The target is a DUF3592 domain-containing protein from Burkholderiales, and the sequence used here may be only one domain of it. The starting binder is a nanobody of 125 residues. Both chains are numbered sequentially along the sequences shown.

Target sequence: MCLTVGASLVPLFVKPATTPCAYFSTPVRFIRIDSVPVESRRKTYRFPVVEYSYTVSGKQYTSKRMFCRDSNTVSVDWSKVERFFDDARGGTVVVAWVRPSSPESACISPDIEFSYSVMSNTSTQCRAN

Starting binder sequence: EVQLLESGGGLVQPGGSLRLSCAASGRTFLFYNIGWFRQAPGKGREFVATIQVIGGSTYYGDSVKGRFTISRDNSKNTAYLQMNSLRAEDTAVYYCAAEQISLDIYTRESDYDYWGQGTQVTVSS

All structures and binding outcomes described here are computed, not measured in a laboratory.

The starting design uses all three of its binding loops, plus Val2 from the framework. In the first loop, Leu30 and Phe31 lie against a largely hydrophobic strand surface on the target: Val38, Ser40 and Tyr45 for Leu30, and Val38, Tyr45, Phe47 and Val74 for Phe31. Nearby, binder Arg27 touches target Asn72, while binder Val2 meets target Asp70. The second loop adds Val53 against target Val38 and Ile54 against target Val36.

The third loop covers more varied ground. Binder Gln100 reaches the target backbone at Met66 and Phe67, Ile101 meets Phe47, and Ser102 touches Lys64. Leu103 sits among target Arg32, Asp34 and Val49. Binder Asp104 forms salt bridges with target Arg32 and Lys64, though target Glu51, which carries the same charge, is close by. Binder Arg108 likewise lies near the like-charged Lys64.

Each trial edits the best design so far. A favored edit is carried forward; a disfavored one is dropped.

## Trial 1: F31Y + Y32E

This pair of first-loop edits is a far poorer predicted binder than the starting design, so neither edit is kept. Binder Phe31 begins against target Val38, Tyr45, Phe47 and Val74, and its neighbor Tyr32 makes slight contact with target Asp70. The model gives no reliable placement for the new side chains. Glutamate brings a negative charge toward an aspartate, which probably hurts, but the trial cannot separate that from the effect of F31Y.

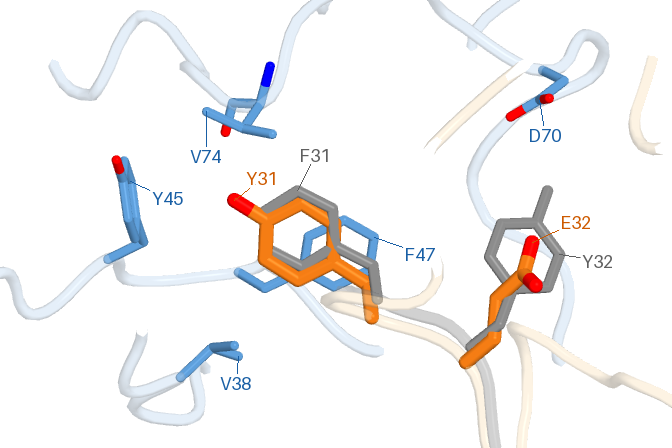
F31Y + Y32E laid onto the earlier design's pose, with old side chains gray, new ones orange, and target Val38, Tyr45, Phe47, Asp70 and Val74 blue. Only one of the repeated predictions is pictured each time, with dashes for its possible hydrogen bonds; the text goes by what most predictions agree on, which may be fewer bonds.

## Trial 2: I54T

The calculation disfavors this second-loop edit by a plain margin, and Ile54 stays. In the best design so far, that isoleucine rests against target Val36, one hydrophobic side chain against another. Threonine is smaller and more polar, so it likely suits the valine less well. Its own contacts cannot be read, because the predicted complex is uncertain.

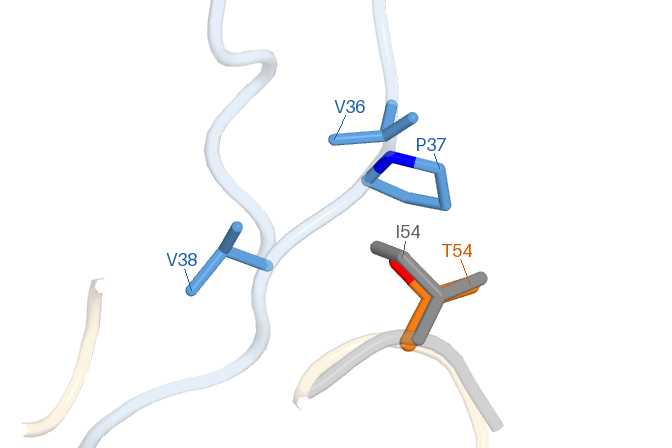
I54T beside target Val36, Pro37 and Val38.

## Trial 3: E99L + D104N

With both third-loop edits in place, the modelled interaction gets much weaker, and the pair is dropped. Binder Glu99 has only a light contact with target Arg65, whereas binder Asp104 holds salt bridges to target Arg32 and Lys64. Both edits remove a negative charge that faces positive target residues, a likely reason for the loss. How much each contributes is unknown, and the new contacts are not dependable enough to describe.

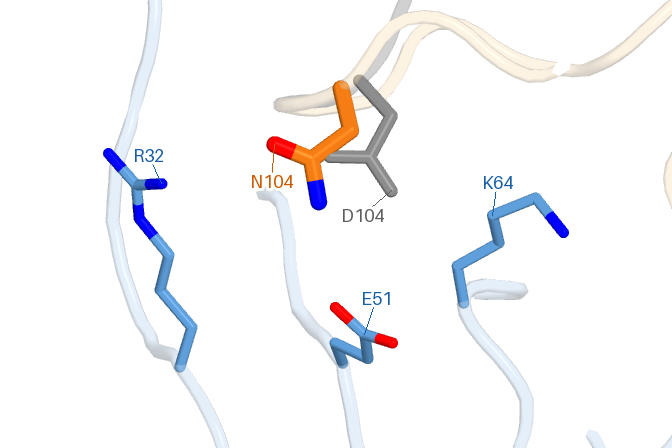
D104N beside target Arg32, Glu51 and Lys64.

## Trial 4: Y32D

Tested alone, this edit is far inferior by the computed score, and Tyr32 remains. The tyrosine makes only slight contact with target Asp70, yet replacing it is costly. Aspartate sets a negative charge near another negative charge, which may be part of the problem. It also gives up the aromatic ring. No trustworthy pose shows where the new side chain would go.

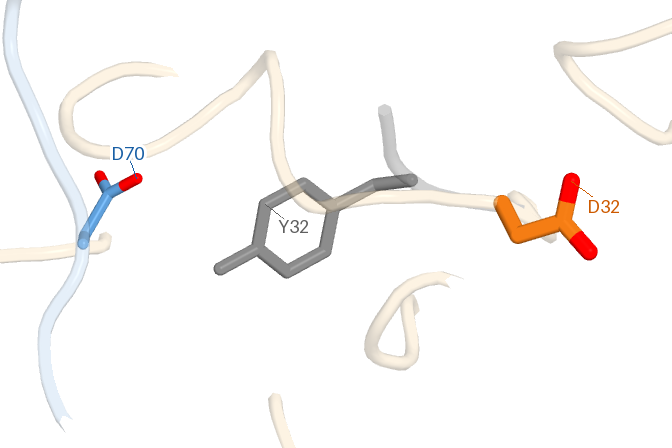
Y32D laid onto the earlier design's pose, beside target Asp70.

## Trial 5: L30G

Cutting Leu30 back to glycine makes a poorer predicted binder, by a plain rather than a large margin. The best design so far is unchanged. The leucine lies against target Val38, Ser40 and Tyr45. Glycine has no side chain with which to replace any of those contacts, and that is the probable cost. The variant's own arrangement is not confidently modelled.

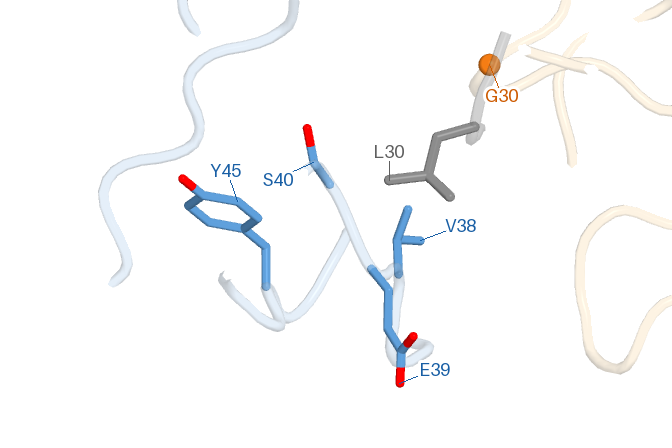
L30G beside target Val38, Glu39, Ser40 and Tyr45.

## Trial 6: Y32W

The calculation strongly disfavors tryptophan at this position, and Tyr32 is retained again. This edit keeps an aromatic side chain near target Asp70 and adds no negative charge, so charge repulsion cannot be the whole story at position 32. Tryptophan is bulkier and lacks tyrosine's hydroxyl group; either difference might matter. The old contact is too slight to decide between them, and the new one is unresolved.

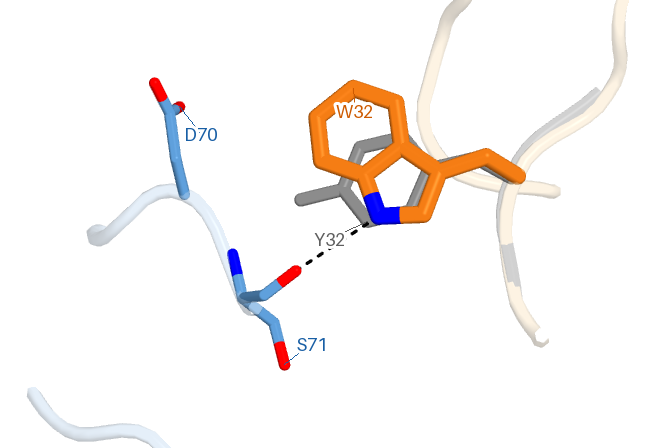
Y32W beside target Asp70 and Ser71.

## Trial 7: Y32K + L103D

Together these edits give a far weaker modelled interaction, and both are discarded. Lysine could in principle attract target Asp70, but no dependable pose shows it doing so. In the third loop, Leu103 lies against target Arg32, Asp34 and Val49. Aspartate there exchanges a hydrophobic side chain for a charged one close to target Asp34, a plausible penalty. Since the edits arrive together, the blame cannot be divided.

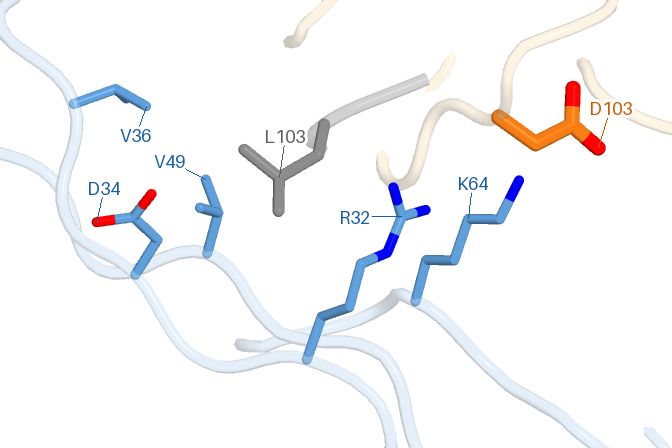
L103D laid onto the earlier design's pose, beside target Arg32, Asp34, Val36, Val49 and Lys64.

## Trial 8: L30S + D113Q

This pair is inferior by the computed score, plainly but not drastically, and is not carried forward. Binder Leu30 starts against target Val38, Ser40 and Tyr45, while binder Asp113 only grazes target Arg65. Serine is much smaller than leucine and probably covers less of that surface. Glutamine, for its part, removes a negative charge near an arginine. The trial does not isolate either effect, and the resulting contacts remain unclear.

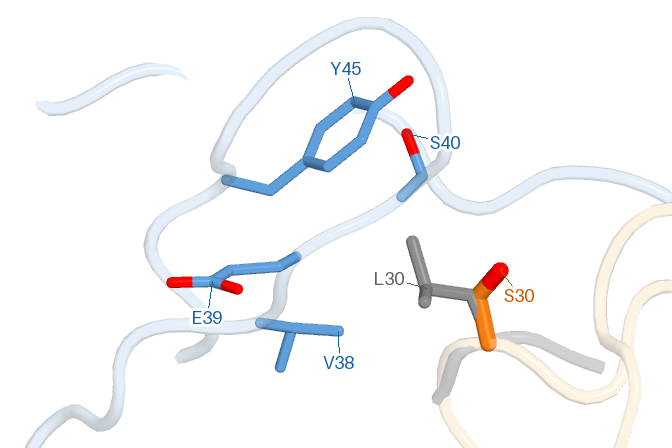
L30S beside target Val38, Glu39, Ser40 and Tyr45.

## Trial 9: D104E

Lengthening this acid by one carbon makes a far poorer predicted binder, so Asp104 stays. Aspartate bridges target Arg32 and Lys64 while sitting near the like-charged Glu51. Glutamate has the same charge, so charge alone does not secure a good result here. Its extra length is the likely difficulty, although without a confident pose the model cannot show which contacts suffer.

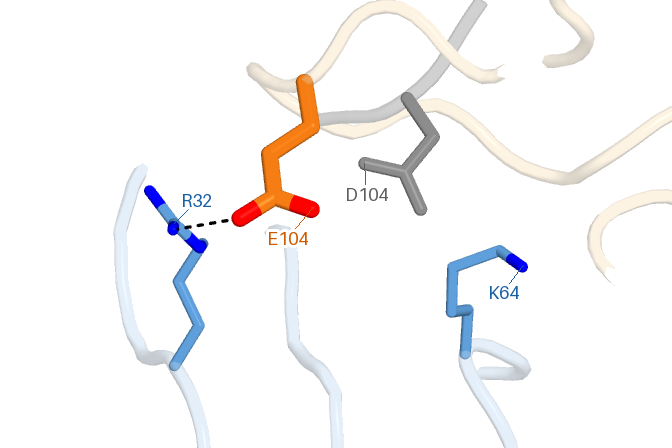
D104E beside target Arg32 and Lys64.

## Trial 10: Y32S + D104T

The modelled interaction weakens greatly with this pair, and the best design so far stands. Serine takes away the aromatic ring near target Asp70. Threonine takes away the negative charge that pairs with target Arg32 and Lys64. Losing those salt bridges is a likely contributor, but Y32S may contribute too. Neither replacement has a settled position in the prediction.

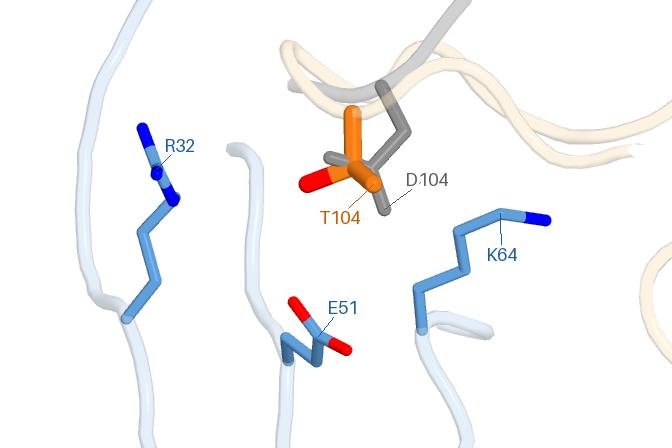
D104T beside target Arg32, Glu51 and Lys64.

## Trial 11: R27N + I101L

By the calculation this combination is strongly disfavored, and both original residues are kept. Binder Arg27 touches target Asn72, and binder Ile101 meets target Phe47. Asparagine is shorter than arginine and uncharged, so it may lose reach. Leucine is as hydrophobic in character as isoleucine, and the known contacts do not explain why it would be harmful, if it is. The pair leaves that open.

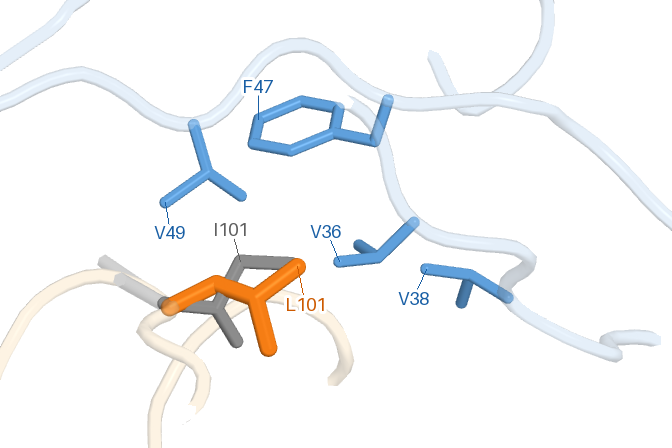
I101L beside target Val36, Val38, Phe47 and Val49.

## Trial 12: T28N

This single first-loop edit is far inferior by the computed score, and Thr28 remains. The threonine has only faint contact with target Ser71 and Asn72, and asparagine is also a modest, polar side chain. Those contacts do not explain so large a drop. The predicted complex is too uncertain to supply a reason.

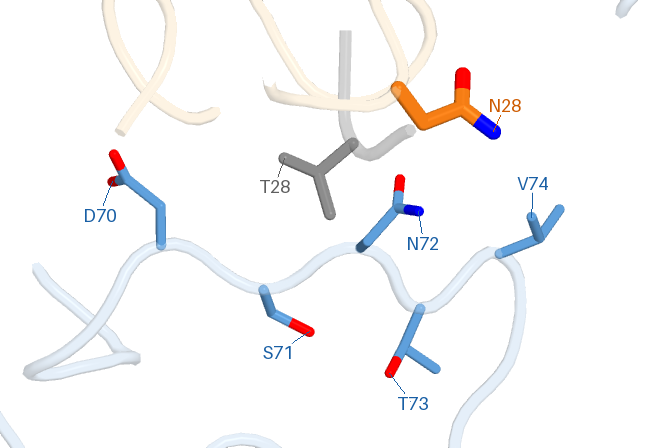
T28N beside target Asp70, Ser71, Asn72, Thr73 and Val74.

## Trial 13: Y114K

Here the modelled interaction gets stronger by a plain margin, and K114 is carried forward in the new best design so far. Binder Tyr114 makes only slight contact with target Arg65. Lysine instead forms a salt bridge with target Asp70. The gain probably comes from pairing a positive side chain with that exposed negative one, and because the edit is tested alone, the improvement belongs to it.

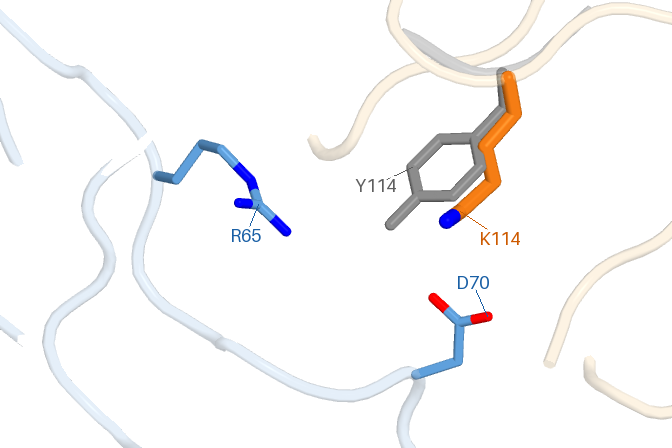
Y114K beside target Arg65 and Asp70.

## Trial 14: S102G + L103E

Added to the K114 design, these two edits produce a far poorer predicted binder and are dropped. Binder Ser102 touches target Lys64, and binder Leu103 now lies against target Arg32 and Val49. Glycine removes one side chain, while glutamate replaces a hydrophobic one with a charge. Poor compatibility with Val49 is a likely part of the loss, though the two edits cannot be separated. The new contacts are not resolved.

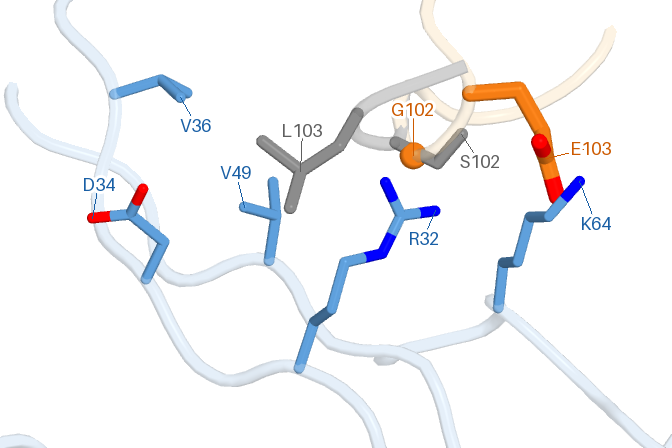
S102G + L103E laid onto the earlier design's pose, beside target Arg32, Asp34, Val36, Val49 and Lys64.

## Trial 15: S102V + D104W

This pair is strongly disfavored by the calculation, leaving the K114 design in place. Valine makes position 102 hydrophobic where serine meets target Lys64. Tryptophan is large and uncharged, so it cannot maintain the salt bridges that Asp104 makes with target Arg32 and Lys64. That missing charge likely matters, but S102V may share the cost, and the model offers no firm pose for either.

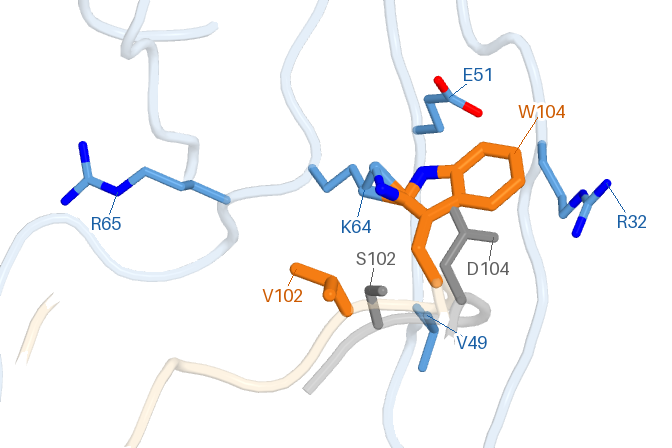
S102V + D104W beside target Arg32, Val49, Glu51, Lys64 and Arg65.

## Trial 16: T28I

The computed score ranks this edit plainly inferior, and it is not kept. This time the pose can be read. Thr28 has no steady target contact, whereas isoleucine lies against target Asp70, Ser71 and Asn72. Elsewhere, binder Glu99 switches its salt bridge from target Arg65 to Lys64, Tyr106 comes to rest on Lys64, and the backbone of Asp111 hydrogen-bonds to Lys64. Val53 loses Val38, and Ser102 loses Lys64. A hydrophobic side chain among polar neighbors may be a poor exchange, even with more contact.

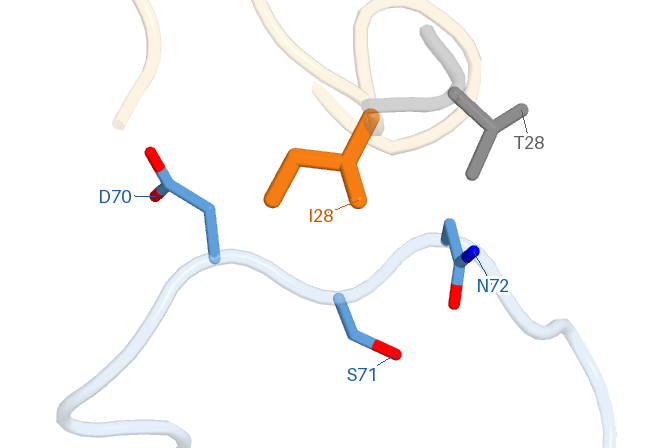
T28I beside target Asp70, Ser71 and Asn72.

## Trial 17: L30D + I101V

These edits together make a better predicted binder by a plain margin, and both join K114 in the best design so far. Leu30 had rested against target Val38, Ser40, Tyr45 and Val74. Aspartate instead hydrogen-bonds to Ser40 and forms a salt bridge with target Arg41. The backbone of binder Asn74 also gains a hydrogen bond to Arg41. Valine at 101 gives up the contact with target Phe47 for a slight one with Val49. The new polar contacts of Asp30 may drive the gain, but I101V is not tested separately.

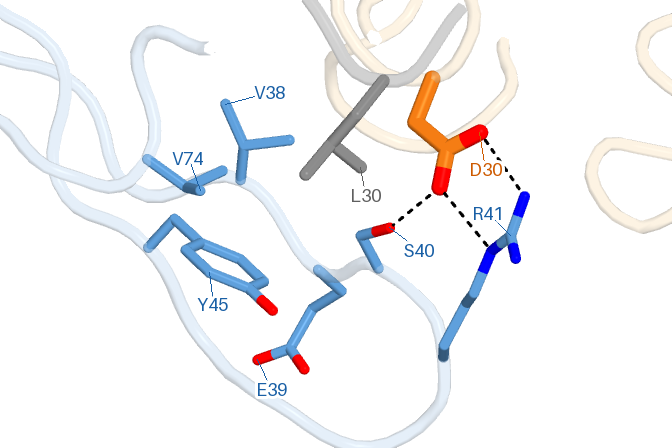
L30D beside target Val38, Glu39, Ser40, Arg41, Tyr45 and Val74.

## Trial 18: F31L + D113Q

The calculation favors this pair by a plain margin, and both edits are carried forward. Leucine keeps the contacts with target Val38, Phe47 and Val74 but loses the one with Ser40. Gln113 still touches target Arg65, without the salt bridge that Asp113 made. Elsewhere, the bonds from binder Asp30 and Asn74 to target Arg41 disappear, as does Gln100's contact with Arg65. Leucine probably suits the hydrophobic patch, but these contacts, mostly losses, do not explain the improvement or show which edit matters.

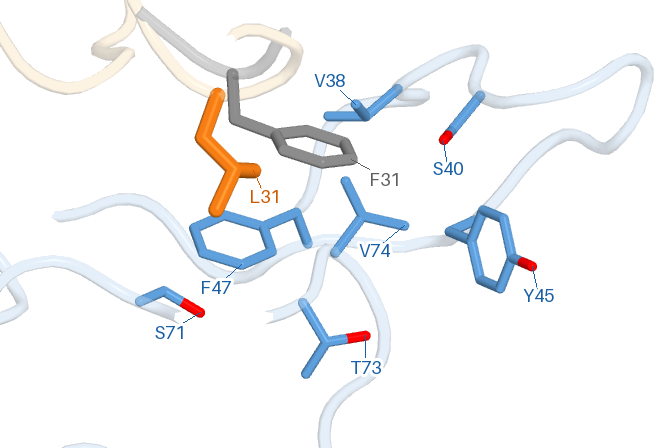
F31L beside target Val38, Ser40, Tyr45, Phe47, Ser71, Thr73 and Val74.

## The final design

The overall best is the design from trial 18. It carries L30D, F31L, I101V, D113Q and Y114K, and is a far better predicted binder than the start.

Final binder sequence: EVQLLESGGGLVQPGGSLRLSCAASGRTFDLYNIGWFRQAPGKGREFVATIQVIGGSTYYGDSVKGRFTISRDNSKNTAYLQMNSLRAEDTAVYYCAAEQVSLDIYTRESDYQKWGQGTQVTVSS

Its interface is confidently modelled. Asp30 keeps its hydrogen bond to target Ser40, Tyr32 now hydrogen-bonds to target Asp70, and Lys114 forms a salt bridge with that same aspartate. Val101 rests against target Phe47. Glu99 pairs with target Arg65, and Asp104 still bridges Arg32 and Lys64.

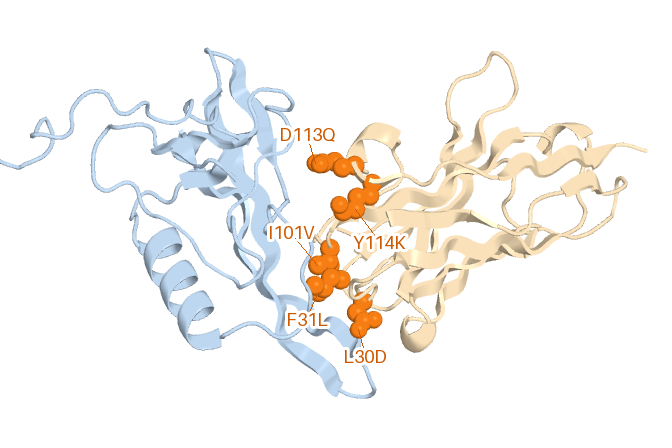
The whole final complex, with the target pale blue, the binder pale orange, and the side chains that differ from the start shown as orange spheres.

## What this target wants from a binder

The predictions favor a binder that matches a mixed surface: hydrophobic side chains over the valine and phenylalanine patch, negative ones toward the basic residues, and a positive one toward Asp70.

For that last role, Lys114 has the clearest support, since it was tested alone. Position 32 favors tyrosine. Aspartate and tryptophan each fail there alone, and glutamate, lysine and serine fail in pairs. None of these combines an aromatic ring with a hydroxyl group, though that remains only a possible explanation.

Position 104 favors aspartate specifically. Glutamate alone is far worse despite its equal charge, while asparagine, threonine and tryptophan appear only in losing pairs. Leucine is the safer choice at 103, where both acids tried came with other edits. Ile54 is worth keeping against Val36. Position 31 accepts phenylalanine or leucine, both hydrophobic; tyrosine is unresolved because it was paired with Y32E.

Position 30 is subtler. Glycine alone is disfavored, as is serine alongside D113Q, yet aspartate does well alongside I101V, perhaps through its polar contact with Ser40. Valine at 101 and glutamine at 113 are acceptable in the final combination, but their separate effects are unknown. Thr28 is best left alone: both asparagine and isoleucine score worse, even though isoleucine gains contact.

The predictions advise against acids at position 32, beside Asp70, and against changing the length or charge of Asp104. They also caution against counting contacts as proof of improvement. Arg27, Glu99 and Ser102 were altered only in losing pairs, so keeping them is prudent rather than proven necessary.